# Swapping side chains in a nanobody against the ISMca7 transposase

The target is the ISMca7 transposase from Thermodesulfobacteriales, or possibly one domain of it.

Target sequence: MNLYRTCFKELKRQLAEKGYELKCGKITDARLVKAARNPGKGDSDAAFAKKGNQTIYGYKDHIAVDPKHEFVTEFVCTPANVHDSLVIDELLSGDETAIFADKAYDSRALKRWCREKGVYYGVLAKGTRNRKISSSQKKRNRKLGAVRRKVEKVFGIFSLHLNRAKARYVGLAANEIHLLLTVFTYNLLRLWWHLRRKRRVVAV

Starting nanobody: QVQLQESGGGLVQPGGSLRLSCAASGDIDDFFANGWYRQSPGKQRELVATIFFIGLAEHVYSVKGRFTISRENAKNAWYLQMNSLKPEDTGVYYCHAIDDDLRDSWGQGTQVTVSS

Here is the predicted structure of the unmutated complex.
Amino acid sequence: MNLYRTCFKELKRQLAEKGYELKCGKITDARLVKAARNPGKGDSDAAFAKKGNQTIYGYKDHIAVDPKHEFVTEFVCTPANVHDSLVIDELLSGDETAIFADKAYDSRALKRWCREKGVYYGVLAKGTRNRKISSSQKKRNRKLGAVRRKVEKVFGIFSLHLNRAKARYVGLAANEIHLLLTVFTYNLLRLWWHLRRKRRVVAV
Amino acid sequence: QVQLQESGGGLVQPGGSLRLSCAASGDIDDFFANGWYRQSPGKQRELVATIFFIGLAEHVYSVKGRFTISRENAKNAWYLQMNSLKPEDTGVYYCHAIDDDLRDSWGQGTQVTVSS
Repeated sequence: MNLYRTCFKELKRQLAEKGYELKCGKITDARLVKAARNPGKGDSDAAFAKKGNQTIYGYKDHIAVDPKHEFVTEFVCTPANVHDSLVIDELLSGDETAIFADKAYDSRALKRWCREKGVYYGVLAKGTRNRKISSSQKKRNRKLGAVRRKVEKVFGIFSLHLNRAKARYVGLAANEIHLLLTVFTYNLLRLWWHLRRKRRVVAV
Repeated sequence: QVQLQESGGGLVQPGGSLRLSCAASGDIDDFFANGWYRQSPGKQRELVATIFFIGLAEHVYSVKGRFTISRENAKNAWYLQMNSLKPEDTGVYYCHAIDDDLRDSWGQGTQVTVSS
């Protein structure tokens, strides 16, 4: 795992050298991934979580995506029962200009941190049991949704094109390696795509 | 908005072959990735095969060795060659594309029926 993470850090360093600045903003999101084995069948690292009316046994893939060029900048795999807000610190580098995230990440602590650091707080507002979100907050959530759709597309590529719709291996360590390899493949394809299009634009 | 149109579906006996084609209104060189998906009755739409702009192709396990995705830039199209068809391959097949901005485009679907 350390070698794979070292290669990923080097890829990010080389992206920065080529002008693909990865700190202008981050879009964070998470996705449940069903375990390769049923409960009690040899995958003790997986956990239960609810998705609507369904219970899922498995893992959660957490990613941060650069909104400008759609590179994945950070990733974490956890058991499915880990709340998204508990992972946010692992997805941030601390030098972002903006954070865009789902309402599961909305918190007073994160909002205060963003205000103190001058970071744009692009996190969707969530209601409480005692207060619904306002019509102004609903309008803001819709505008931020357009930015956040990029991370949904990246997850779509993972599941629809890179075979990460469900877990294929047993245990947290193996699933984190699979997520890493998925992210690395996606970023290389995205990089090659951007370089190819740069060359086409310059040559004309 | 890019429009996609499938063709080549139909009724075929088990063991037979079909070739699906997808024609796009836009330039195929503007697609980051192309794919084929299918939806069997009572099931969710599932990936069948995908191909990235560099020619890297992946097929789901259930169709490996029987189906082949390909992309033909000169004809502005991509294809799914389906050989050794089985009744479980029956469903509506959709072509799919992802552009530079990661926007999805979907075809309307073409029916493939494999019955004895």

The site is almost entirely helical. On the target, I157, L160, L189, W192 and W193 offer hydrophobic surface, H161 can hydrogen-bond, and K153, R190, R196, R197 and R200 supply positive charge.

Numbering runs sequentially along each chain, without an antibody scheme. All structures and binding changes here come from a computer model's assessment of each variant, not from measurement. Each trial modifies the running best and is compared with it.

## Trial 1: F53->Y and L102->Q

Problem: What happens when the binder takes F53->Y in CDR2 and L102->Q in CDR3?

Solution: The pair is predicted to weaken binding. Y53 keeps phenylalanine's contacts with target W192, W193 and R196 and adds hydrogen bonds to the backbone of L189 and W193. However, L102 lies against target E70, K153, I157 and R190, whereas polar Q102 finds no stable partner. Binder D104 also loses its salt bridge to target K153. These CDR3 losses probably outweigh the gains, and the starting design stays.

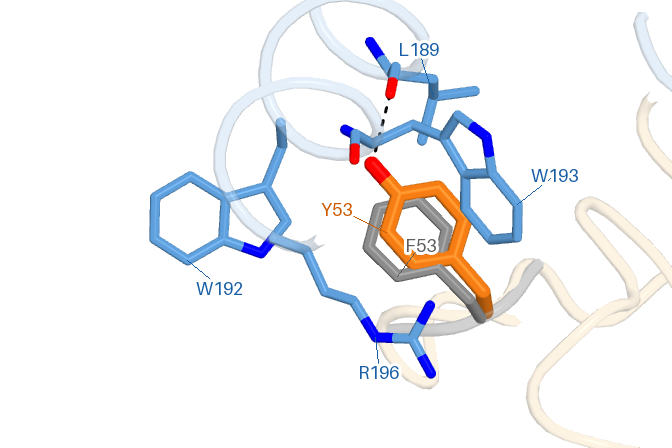
F53->Y beside target L189, W192, W193 and R196, with the old side chain gray, the new one orange and target residues blue. Here and below, any dashes link polar atoms that lie close in one sampled model; the text goes by what most predictions agree on, which may be fewer bonds.

## Trial 2: L102->F and D104->L

Problem: How does the binder fare with L102->F and D104->L in CDR3?

Solution: The modelled interface deteriorates, and the model cannot place the variant reliably. Leucine cannot form D104's salt bridge with target K153, and a rigid ring may fit poorly in L102's place beside target I157. Either could be responsible, and neither is kept.

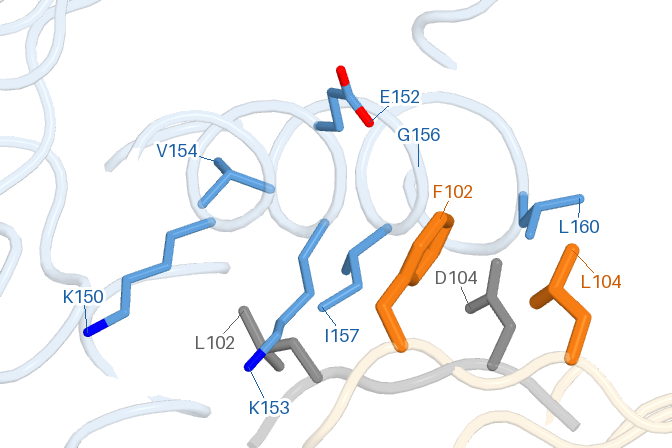
L102->F and D104->L near target K150, K153, V154, I157 and L160.

## Trial 3: F52->Y and D100->P

Problem: What follows from F52->Y in CDR2 with D100->P in CDR3?

Solution: Predicted affinity decreases sharply, and no dependable pose emerges. Binder D100 forms a salt bridge with target R197 and hydrogen bonds with W193 and, through backbone, R190. Proline removes the charge and constrains the loop. Tyrosine, meanwhile, brings a hydroxyl to where F52 meets hydrophobic target L162 and L189. Both are plausible costs, and both swaps are dropped.

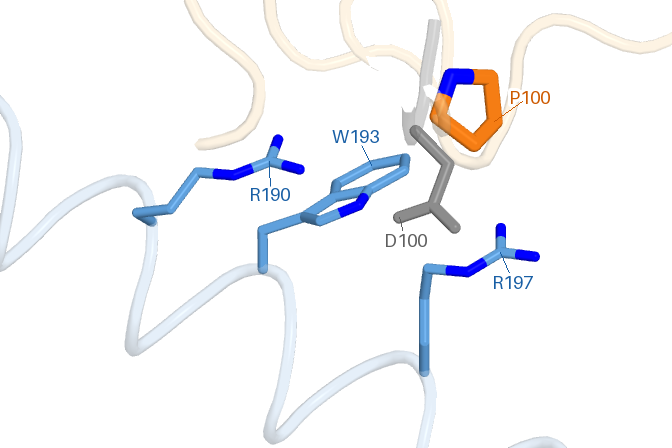
D100->P, laid onto the earlier design's pose, with target R190, W193 and R197.

## Trial 4: T50->S

Problem: What does T50->S in the binder's CDR2 do?

Solution: It is predicted to strengthen binding. Threonine and serine both touch target H161 and hydrogen-bond to it, so the contacts do not explain the gain. Shedding a methyl group may let the hydroxyl settle more comfortably. The S50 design becomes the running best.

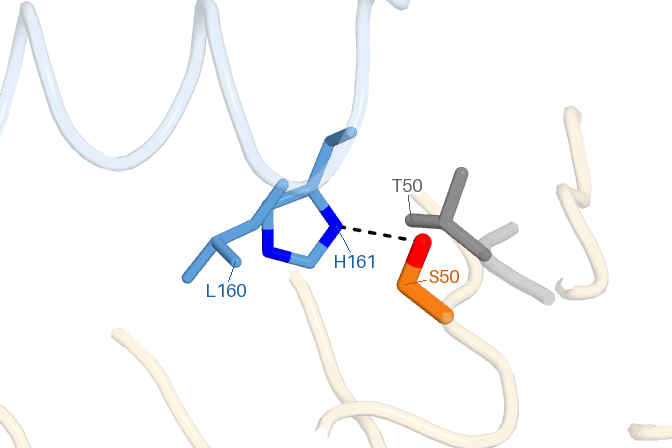
T50->S beside target L160 and H161.

## Trial 5: F32->T and F53->N

Problem: How do F32->T in CDR1 and F53->N in CDR2 affect the prediction?

Solution: The variant comes out far behind, with its placement uncertain. Binder F32 sits among target I157, L189, R190 and W193, while F53 rests on W192, W193 and R196. Small polar side chains probably cannot cover this broad surface, though the trial cannot divide the loss between them. The running best stands.

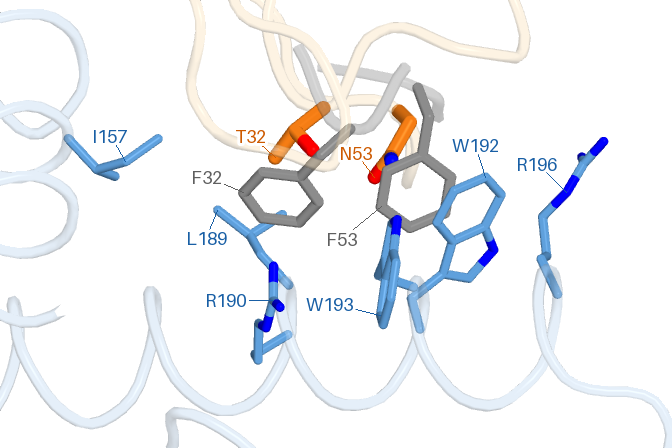
F32->T and F53->N with target I157, L189, R190, W192, W193 and R196.

## Trial 6: F52->W and F53->T

Problem: What is the effect of the neighbouring CDR2 swaps F52->W and F53->T?

Solution: They are predicted to diminish binding greatly, and the model settles on no trustworthy arrangement. In the running best, F52 touches target I157, H161, L162 and L189, a space tryptophan may overfill. Threonine also removes the ring facing target W192 and W193. Crowding, lost packing or both could explain the result, and neither swap stays.

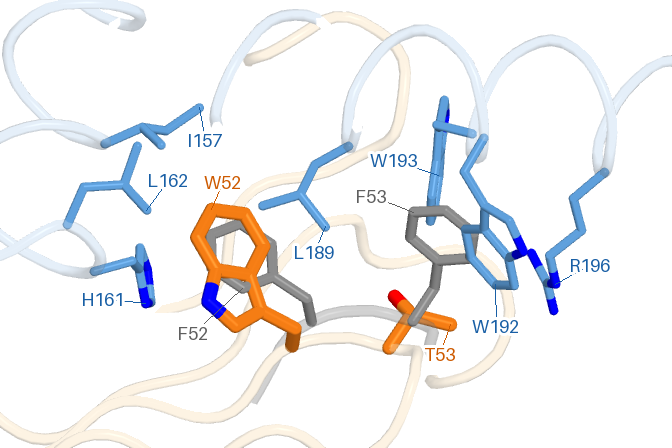
F52->W and F53->T with target I157, H161, L162, L189, W192, W193 and R196.

## Trial 7: F32->M

Problem: How does the binder respond to F32->M in CDR1?

Solution: Predicted affinity decreases steeply, and the pose becomes unreliable. This single swap isolates position 32. Methionine is hydrophobic but flexible, so the space among target I157, L189, R190 and W193 appears to need something more specific, probably phenylalanine's flat, rigid shape. F32 stays.

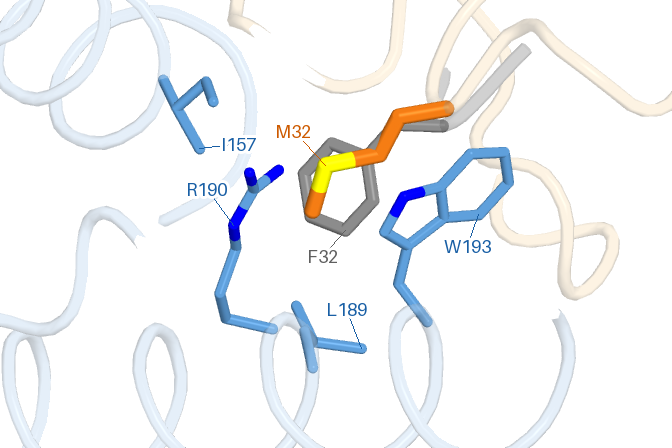
F32->M among target I157, L189, R190 and W193.

## Trial 8: F32->Y and D104->E

Problem: What comes of F32->Y in CDR1 together with D104->E in CDR3?

Solution: The modelled interface deteriorates markedly. Y32 touches the same target residues as F32, namely I157, L189, R190 and W193. E104 keeps its negative charge but loses the salt bridge to target K153 and makes no lasting contact. The longer acid may be misplaced, and tyrosine's hydroxyl may carry a burial cost that contacts do not reveal. Both are discarded.

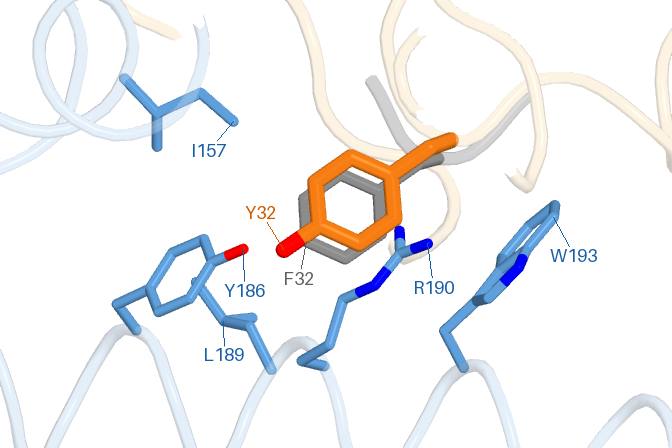
F32->Y with target I157, Y186, L189, R190 and W193.

## Trial 9: D27->P and S50->D

Problem: Where do D27->P in CDR1 and S50->D in CDR2 leave the design?

Solution: It falls far behind in the prediction, without a credible pose. Binder D27 only grazes target R200, whereas S50 hydrogen-bonds to target H161. A charged carboxylate may be costly to bury there, but proline could also distort CDR1, so the cause remains open. The running best is unchanged.

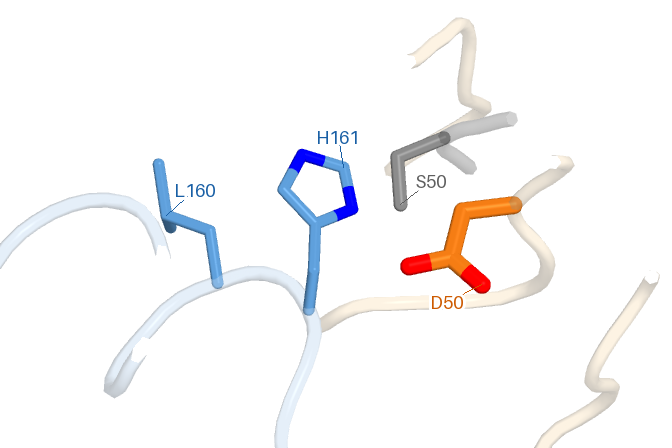
S50->D beside target L160 and H161.

## Trial 10: F52->V and E58->Q

Problem: What do F52->V and E58->Q, both in CDR2, change?

Solution: Predicted affinity holds about level. Valine keeps F52's contact with target H161 but gives up I157, L162 and L189. Q58 lies against target L160 and H161, where E58 only brushes H161 and N163. Binder Y37 and S50 lose their packing on target L160 and H161, respectively. Gains and losses may cancel, and position 52 seems able to manage without a ring. Neither swap is carried forward.

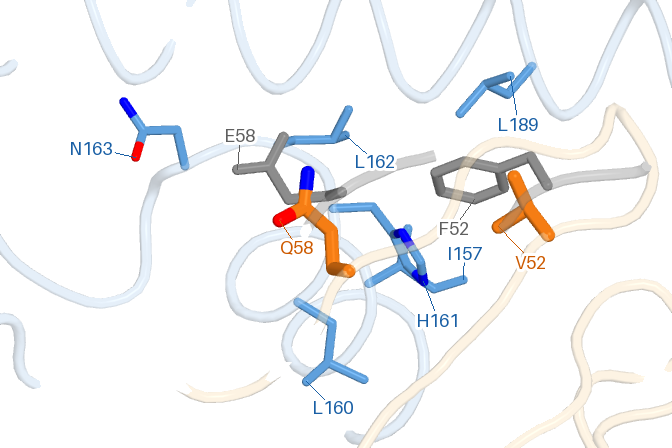
F52->V and E58->Q with target I157, L160, H161, L162, N163 and L189.

## Trial 11: F32->M and D104->F

Problem: What results when F32->M in CDR1 accompanies D104->F in CDR3?

Solution: The pair is predicted to weaken binding severely, leaving the binder's position unresolved. It removes both the ring beside target L189 and W193 and the acid paired with target K153. F32->M causes a large predicted loss by itself, so this says little about F104. Both are set aside.

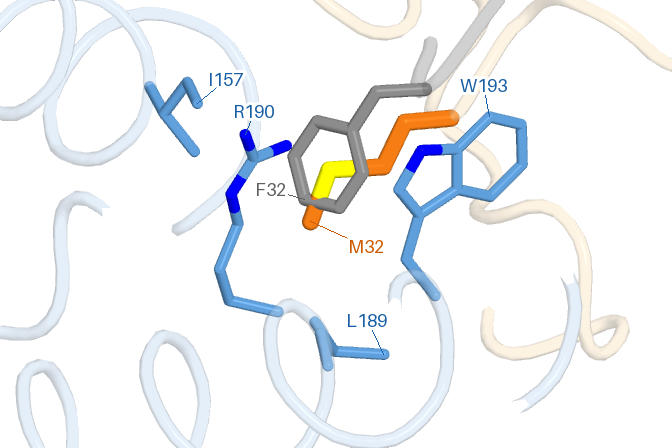
F32->M with target I157, L189, R190 and W193.

## Trial 12: F32->E and F53->V

Problem: How does the model judge F32->E in CDR1 with F53->V in CDR2?

Solution: Predicted affinity decreases heavily, and no convincing complex forms. Glutamate could in principle pair with target R190, but it also brings charge to F32's place beside hydrophobic I157 and L189. Valine probably covers less of target W192 and W193 than F53 does. The running best keeps both rings.

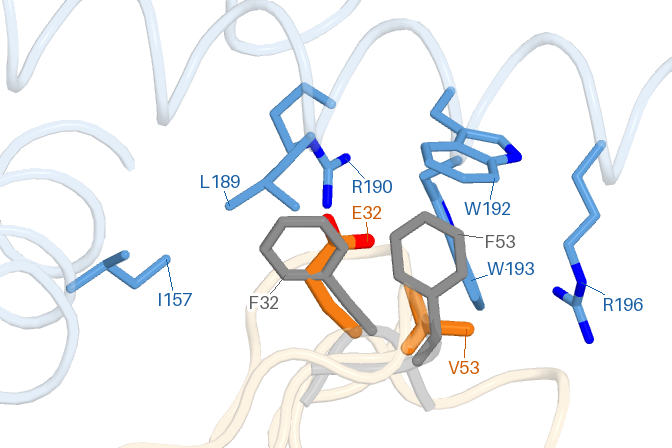
F32->E and F53->V, laid onto the earlier design's pose, with target I157, L189, R190, W192, W193 and R196.

## Trial 13: F32->L

Problem: What does F32->L in CDR1 do on its own?

Solution: It is predicted to diminish binding drastically, with the pose again in doubt. Like methionine, leucine is hydrophobic but lacks a flat face to present to target R190 and W193. The two single swaps suggest that shape matters here as well as hydrophobicity. F32 is retained.

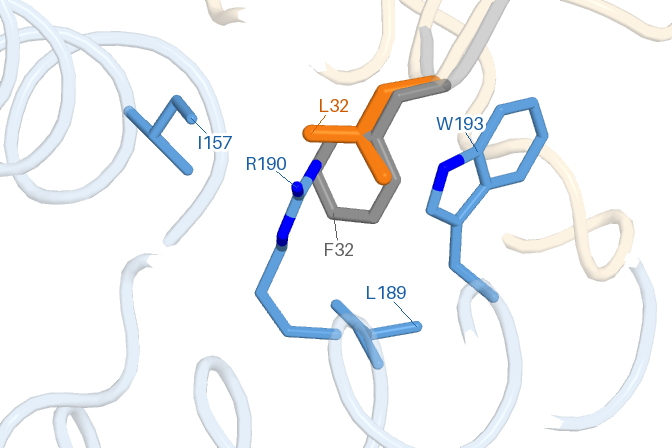
F32->L, laid onto the earlier design's pose, with target I157, L189, R190 and W193.

## Trial 14: F52->M and F53->Y

Problem: What is the outcome of F52->M with F53->Y in CDR2?

Solution: The modelled interface improves. M52 keeps contact with target I157 and H161 while releasing L162 and L189. Y53 preserves the packing on target W192, W193 and R196 and hydrogen-bonds to the backbone of L189 and W193, as in trial 1, but now with L102 in place. Binder E58 gains packing on target H161, while binder Y37, S50 and I54 each lose some packing.

The new hydrogen bonds are a plausible source of the gain, though neither swap is tested alone. Both enter the running best.

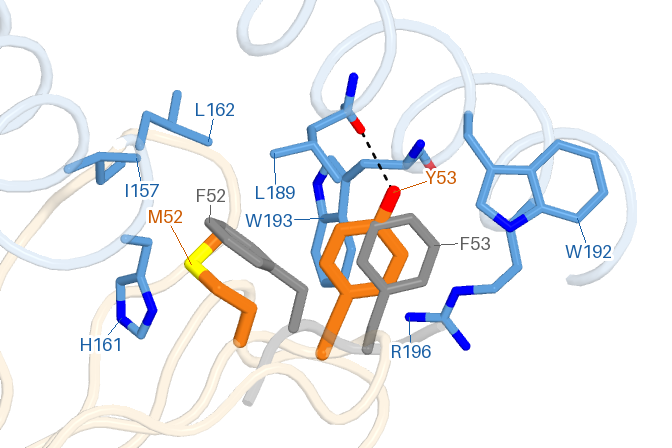
F52->M and F53->Y with target I157, H161, L162, L189, W192, W193 and R196.

## Trial 15: D101->R

Problem: What does reversing a CDR3 charge with D101->R do?

Solution: Predicted binding is essentially unchanged. Binder D101 sits near the similarly charged target E70. Arginine forms a salt bridge there and hydrogen-bonds to the backbone of target P67 and K68. However, it approaches positive target K150, and binder D100 loses a salt bridge to target R190. The effects appear to offset each other, and D101 stays.

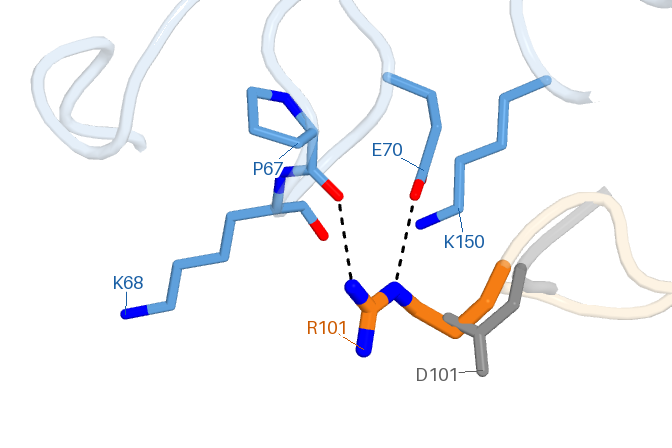
D101->R with target P67, K68, E70 and K150.

## The final design and the target's preferences

The best design overall carries T50->S, F52->M and F53->Y. It comes out far ahead of the start in the prediction, although the model is only moderately confident of its interface.

Final nanobody: QVQLQESGGGLVQPGGSLRLSCAASGDIDDFFANGWYRQSPGKQRELVASIMYIGLAEHVYSVKGRFTISRENAKNAWYLQMNSLKPEDTGVYYCHAIDDDLRDSWGQGTQVTVSS

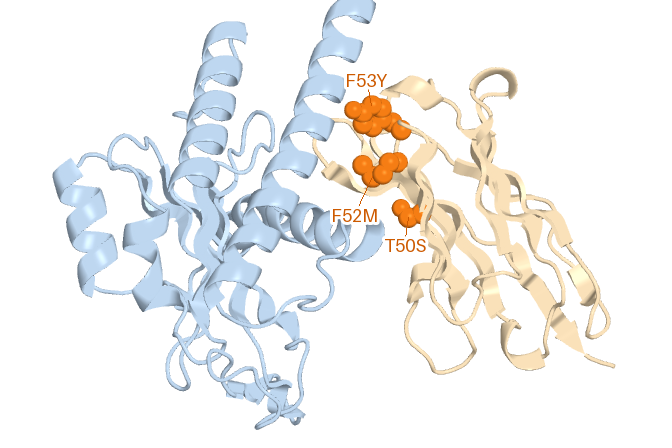
The whole final complex, with the target pale blue, the binder pale orange and side chains that differ from the start as orange spheres.

The predictions favor an aromatic core, most clearly phenylalanine at binder position 32, against target I157, L189, R190 and W193. Position 53 appears to suit a ring against target W192, W193 and R196, with tyrosine also reaching the backbone. Beside target H161, serine is preferred at binder position 50. Position 52 is more tolerant, accepting methionine or valine in the combinations tried.

Around this core, the favored design sets acids against the target's positive charges: binder D27 with R200, D29 with R196, D30 with R197 and R200, D100 with R190 and R197, and D104 with K153. It also keeps binder L102 against target E70 and K153.

The predictions argue most directly against replacing F32, even with another hydrophobic residue. On the weaker evidence of paired swaps, they also disfavor small side chains at 53, larger ones at 52, an acid at 50, proline at 27 or 100, and replacing L102 or D104.